Mutations in a minibinder against a bacterial nuclease

The target was a bacterial nuclease, with the sequence: MAMTPEGKVKKKIVEQLKALGCYYFFPATGGYGKSGVPDIVGCYNGKFFGIECKAGKNTPTALQEKNLREISEAYGIACVVNEDNMNDIKQILGG

The starting binder was: SLEERFLALIARMVVDSLTASGYSFAEQRRLYREQRRENLREMRGNPRLVRAIRRFAALQNEFVDAEEAAAQ

Predicted starting complex, target first:
């Protein structure tokens, strides 16, 4: 079964998270996106993070942005990842 | 702990969003069970992640139980 463009971005991110030995999991329910919660959440080097996966020129919805801000305001790392930065996860998570 | 606060933040975020979207408490519990199963399947072999996924699911159910009790 063919993977969606966003699914390919997510897979690339997860490969890097596994290589880092990161704590992570997928909080979204059923893949429908109605919660607006980030696709991947976890912790690296004592900081928690939330990653929203996008493909192409797609951008976060307002709910997704609100939830990413809540993570950032709680001193976590909140980021949007697409094909342009999907290979830079260690740098994005603070290095 | 930082992990507990993080799990609670994310669990609250999911419950509040689905409740606001009109999902019943029963529908939410079903969705959380399905997501837990998927995560456990993906993360089997990593005891810390398994523990975190189970704790996350427990927090979601605690929040749903509290919302249901308050609605009665």
């Amino acid at each position: 079964m063919a993977m969606t463009p966003e699914g390919k971005v997510k897979k690339k991110i997860v490969e890097q998270l596994k290589a880092l030995g990161c704590y992570y999991f997928f909080p979204a329910t059923g893949g429908y996106g109605k919660s607006g919660v980030p696709d991947i959440v976890g912790c690296y080097n004592g900081k928690f993070f939330g990653i929203e996966c996008k493909a192409g020129k797609n951008t976060p919805t307002a709910l997704q942005e609100k939830n990413l801000r809540e993570i950032s305001e709680a001193y976590g790392i909140a980021c949007v990842v697409n094909e342009d930065n999907m290979n830079d996860i260690k740098q994005i998570l603070g290095g | 702990s930082l992990e507990e606060r993080f799990l609670a933040l994310i669990a609250r975020m999911v419950v509040d969003s689905l409740t606001a979207s009109g999902y019943s408490f029963a529908e939410q519990r079903r969705l959380y069970r399905e997501q837990r199963r998927e995560n456990l399947r993906e993360m089997r072999g990593n005891p810390r992640l398994v523990r975190a996924i189970r704790r996350f699911a427990a927090l979601q159910n605690e929040f749903v139980d509290a919302e249901e009790a308050a609605a009665q």

All structures and outcomes here were computed, so every verdict on binding is a prediction untested by experiment.

Round 1. Phe6→Leu, Tyr23→Lys and Arg48→Gln together gave a large predicted loss against the starting design. The binder's Phe6, on helix 1, had rested against target Val41, Gly42 and Phe48, and its Arg48 against target Tyr23. The binder's own Tyr23, in a loop, had only grazed target Lys34. Leucine may have underfilled the aromatic ring's site, but the variant could not be placed reliably.

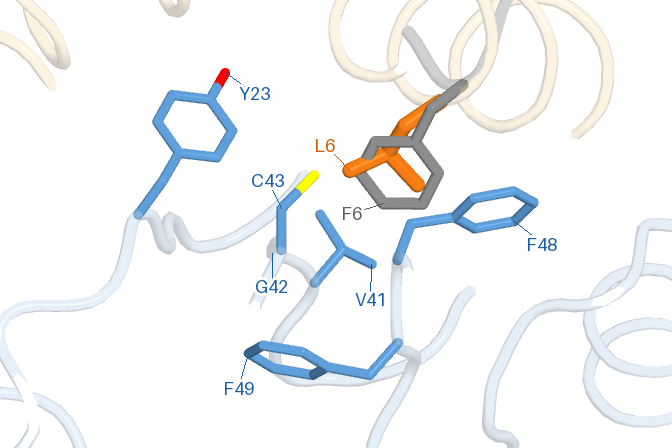
Phe6→Leu beside target Val41, Gly42 and Phe48, with the old side chain gray, the new one orange and target residues blue. Throughout, dashed lines are the polar contacts of just the one model drawn; the text counts only contacts that most of the models share.

Round 2. With Leu7→Met, Tyr23→Asp and Arg48→Ala, predicted affinity fell sharply. Leu7 had covered target Phe25, a hydrophobic pairing that the more flexible methionine might hold less well. No dependable complex emerged, and the three effects could not be separated.

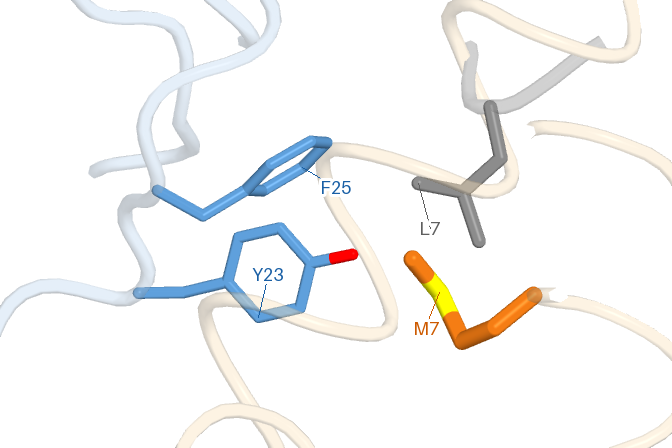
Leu7→Met near target Tyr23 and Phe25, overlaid on the earlier pose.

Round 3. Phe6→Val, Ser17→Leu and Met43→Ile scored far below the running best, with no trustworthy binding mode. Valine shrank position 6, and leucine removed the hydroxyl that had hydrogen-bonded to the backbone of target Ser35. On helix 2, branched isoleucine replaced a methionine that had lain along target Tyr24, Phe25 and Phe26.

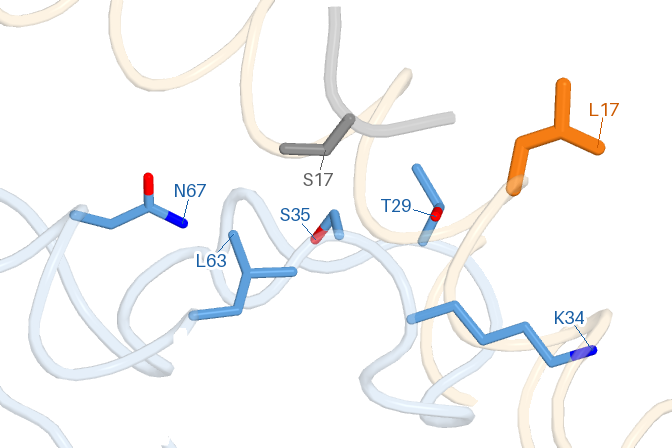
Ser17→Leu near target Lys34 and Ser35, overlaid on the earlier pose.

Round 4. Ile10→Ala left predicted affinity about level and was not kept. Isoleucine had touched target Pro27, Val41 and Ile71, whereas alanine touched Phe48. Its neighbours shifted too: binder Phe6 traded target Val41 for Cys43, and Met13 traded Val37 for Pro38. This repacking may have offset the smaller side chain.

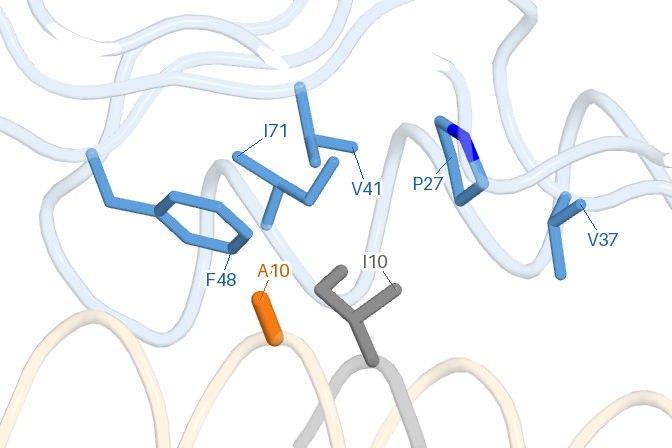
Ile10→Ala among target Pro27, Val41, Phe48 and Ile71.

Round 5. Glu3→Gln with Asn39→Gly was expected to hurt badly. Glu3 had hydrogen-bonded to target Tyr23, and Asn39 to the backbone of target Phe26. Glutamine removed a charge, while glycine removed a side chain and could have loosened helix 2. Either might explain why the variant found no convincing pose.

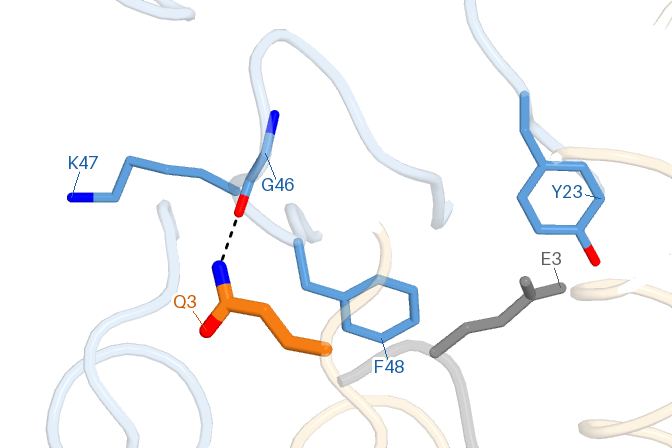
Glu3→Gln beside target Tyr23 and Phe48.

Round 6. Predicted affinity was much lower with Leu7→Ala and Ile53→Ser. Leu7 had pressed against target Phe25, which Ile53 on helix 3 just brushed. The complex became uncertain, plausibly because both mutations stripped hydrophobic bulk from around the same ring.

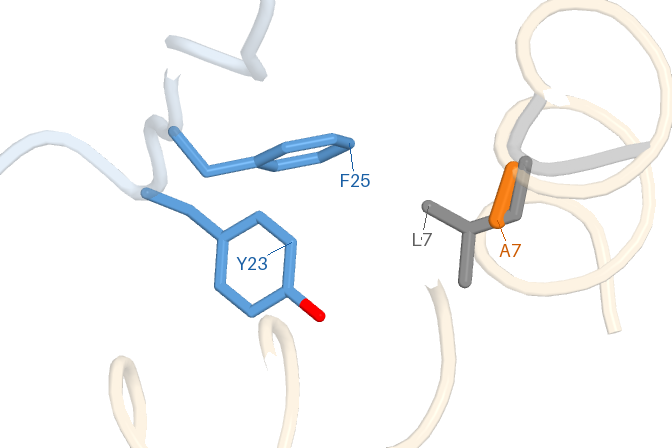
Leu7→Ala beside target Tyr23 and Phe25.

Round 7. Glu3→Pro, Leu7→Ile and Leu49→Arg brought a steep predicted loss. Positions 3 and 7 lost their hold on target Tyr23 and Phe25. Arg49, on helix 3, stayed against target Tyr23 and added a hydrogen bond to the Cys22 backbone, which apparently could not make up for the losses on helix 1.

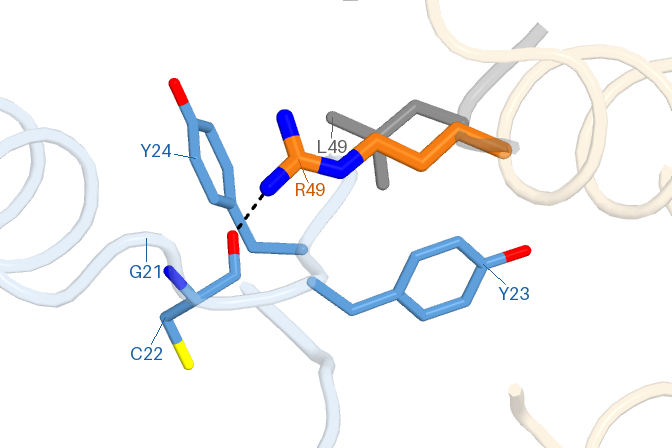
Leu49→Arg near target Cys22 and Tyr23.

Round 8. Ile10→Val, Ser17→Tyr and Leu49→Asp decreased predicted affinity. Valine kept target Pro27 and Val41 but fell short of Ile71. Tyrosine spread over target Lys34, Ser35 and Leu63 while giving up serine's backbone hydrogen bond, and Asp49 set a charge against target Tyr23. The wider reach at position 17 did not rescue the combination.

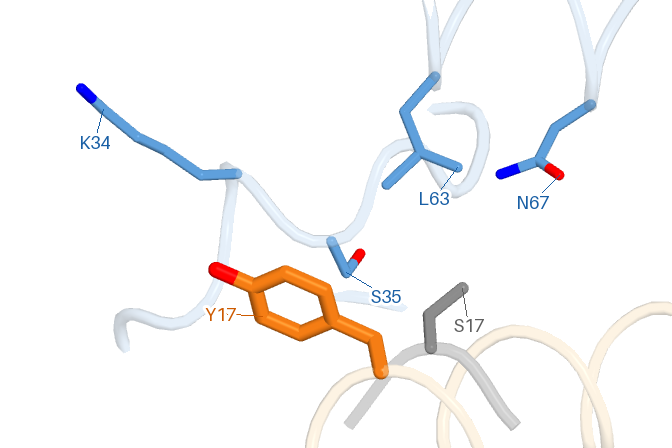
Ser17→Tyr beside target Lys34, Ser35 and Leu63.

Round 9. The pair Leu9→Ile and Glu42→Ala scored below the running best. Position 9 hardly met the target with either side chain. Glu42, on helix 2, had formed a salt bridge with target Lys18 and leaned on Phe26. Alanine lost the bridge and only skimmed the ring, making it the likelier cause.

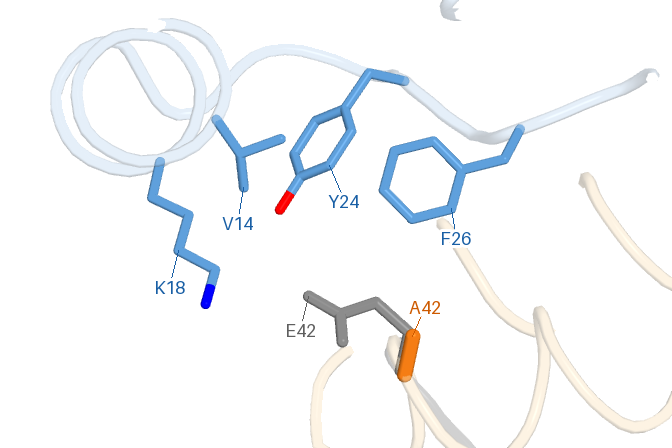
Glu42→Ala near target Lys18 and Phe26.

Round 10. Leu49→Ile made no real difference to predicted affinity and was set aside. Both side chains lay against target Tyr23, suggesting that this contact did not need leucine's exact shape.

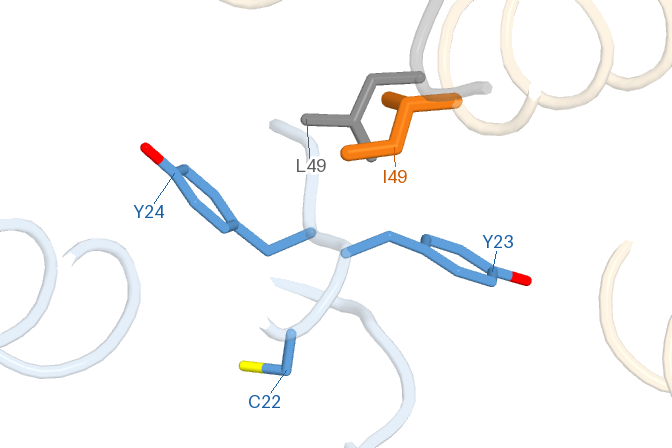
Leu49→Ile beside target Tyr23.

Round 11. Leu9→Trp, Tyr23→Gln and Gln35→Trp lowered predicted affinity greatly. Binder Gln35 had fitted against target Pro27 and Ala28, while the other two positions were marginal to the interface. The bulky tryptophans may have crowded the surface, though without a credible pose this remained a guess.

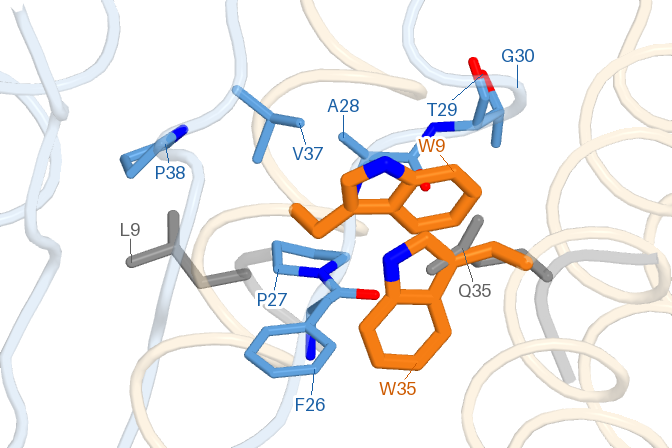
Gln35→Trp and Leu9→Trp with target Pro27, Ala28, Val37 and Pro38, overlaid on the earlier pose.

Round 12. Arg48→Glu scored level with the running best, which remained the starting design. Glutamate lay against target Tyr23 just as arginine had. Since reversing the charge was tolerated, the contact probably relied on the side chain's carbon stem.

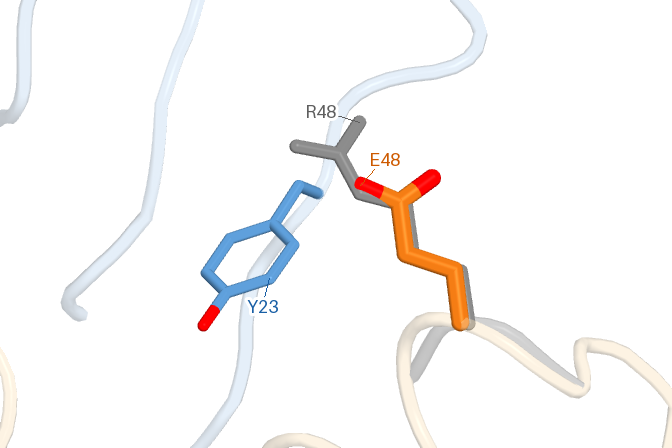
Arg48→Glu beside target Tyr23.

Round 13. Met13→Gln with Ser17→Asp produced a predicted gain and became the running best. Methionine had simply rested on target Val37 and Asn67, whereas glutamine hydrogen-bonded to the Asn67 backbone and to Glu70. Aspartate exchanged serine's bond to the target Ser35 backbone for bonds to the Gly36 backbone and Asn67, and also touched Leu63. This end of helix 1 seemed to suit polar groups with partners in reach, although neither mutation was tried alone.

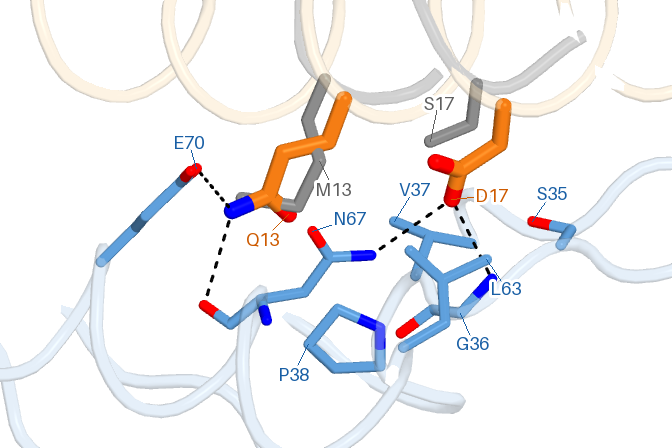
Met13→Gln and Ser17→Asp with target Ser35, Gly36, Asn67 and Glu70.

Round 14. For Leu7→Ala and Leu49→Trp, predicted affinity was far lower than for the new running best. Alanine no longer reached target Phe25. Tryptophan lay on target Cys22 and Tyr23 where leucine had met Tyr23 and Tyr24, and binder Glu3 lost its hydrogen bond to target Tyr23. Both the gap and the added bulk could have contributed.

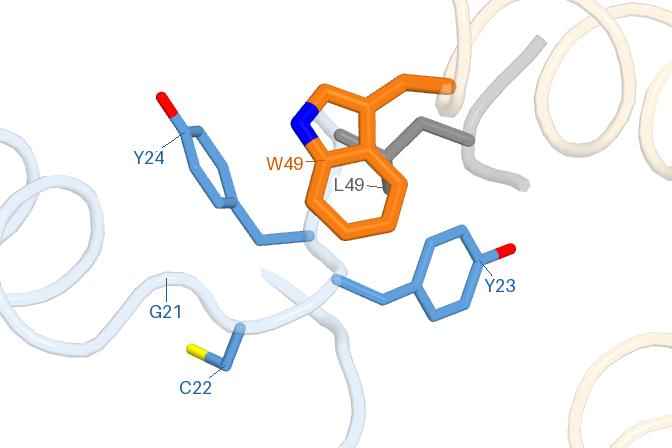
Leu49→Trp near target Cys22, Tyr23 and Tyr24.

Round 15. Tyr32→Phe, Leu49→Ala and Ala66→Glu increased predicted affinity, and all were carried forward. Binder position 32 let go of target Thr29, Ala49 kept target Tyr23 but lost Tyr24, and position 66 stayed off the interface. Elsewhere, binder Glu42 gained packing and a hydrogen bond with target Tyr24, and Val14 reached target Pro27. The smaller residue at 49 may have let the helices settle differently, but its share was not isolated.

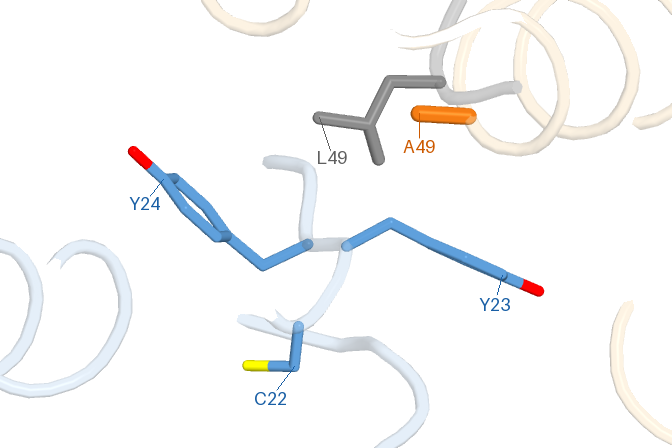
Leu49→Ala beside target Tyr23 and Tyr24.

Round 16. Leu2→Arg scored above the running best and replaced it. Leucine, at the start of helix 1, had sat against target Phe48. Arginine made only glancing contact there, while binder Glu3 regained packing on target Tyr23. These small shifts did not clearly explain the predicted gain.

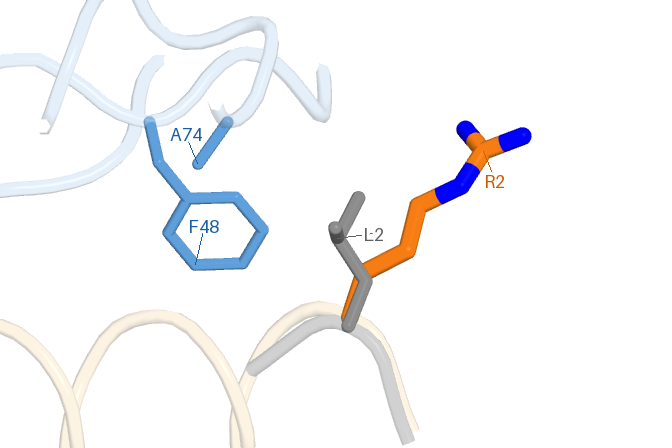
Leu2→Arg near target Phe48 and Ala74.

Round 17. Phe6→Gln and Leu18→Phe led to a predicted loss. Phe6 had nestled among target Val41, Phe48, Phe49 and Ile71. Glutamine kept Phe48 and hydrogen-bonded to the backbones of Ile71 and Ala74, but lost the rest of that packing. Binder Phe18 reached target Ala28, Gly33 and Ser35, where leucine had merely grazed target Tyr32. The new contacts probably failed to repay the loss of the ring from a hydrophobic site.

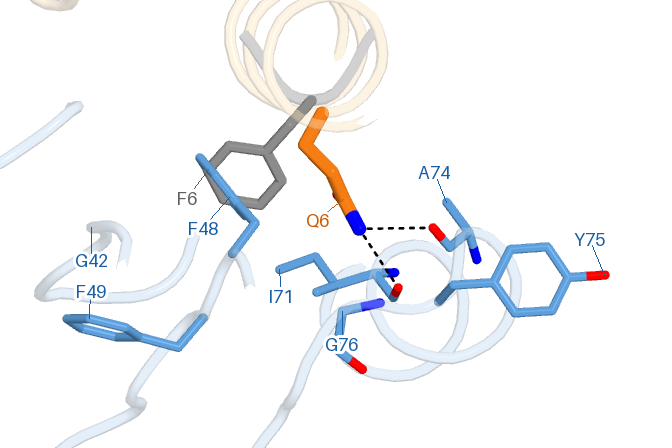
Phe6→Gln among target Phe48, Phe49, Ile71 and Ala74.

The best design overall came from round 16 and carried Leu2→Arg, Met13→Gln, Ser17→Asp, Tyr32→Phe, Leu49→Ala and Ala66→Glu. Its interface was modelled with confidence, and its predicted affinity was far higher than at the start.

Its sequence was: SREERFLALIARQVVDDLTASGYSFAEQRRLFREQRRENLREMRGNPRAVRAIRRFAALQNEFVDEEEAAAQ

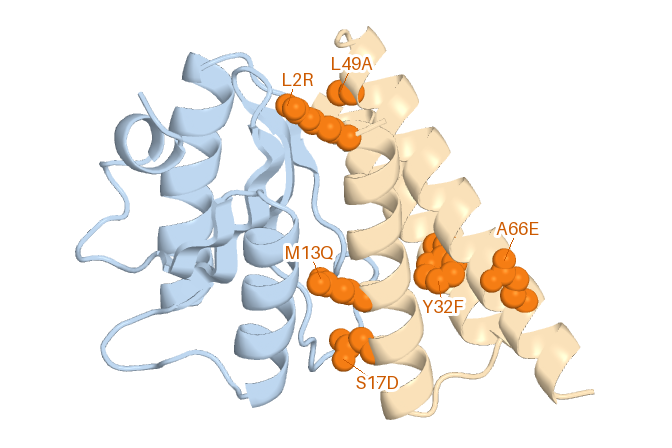
The final complex, with the target pale blue, the binder pale orange and the mutated side chains as orange spheres.

The predictions favored a hydrophobic centre on helix 1, with binder Phe6 against target Val41, Phe48, Phe49 and Ile71, and Leu7 against Phe25, which binder Ile53 and Phe56 also covered. Every variant that replaced Phe6 or Leu7 scored lower, though always with other mutations present. Nearby, position 10 tolerated alanine.

Around that centre, the predictions favored well-paired polar side chains: binder Glu3 at target Tyr23, Gln13 at Asn67 and Glu70, Asp17 at the Ser35–Gly36 loop, Asn39 at the Phe26 backbone, and Glu42 at Lys18 and Tyr24. Position 48 accepted either charge, position 2 did better with arginine than leucine, and position 49 appeared to suit a small or medium nonpolar residue. The changes to avoid, judging from these combinations, were thinning the cover over target Phe25, removing the salt bridge to target Lys18, putting a large hydrophobic residue at binder position 17, and placing charge or great bulk at position 49.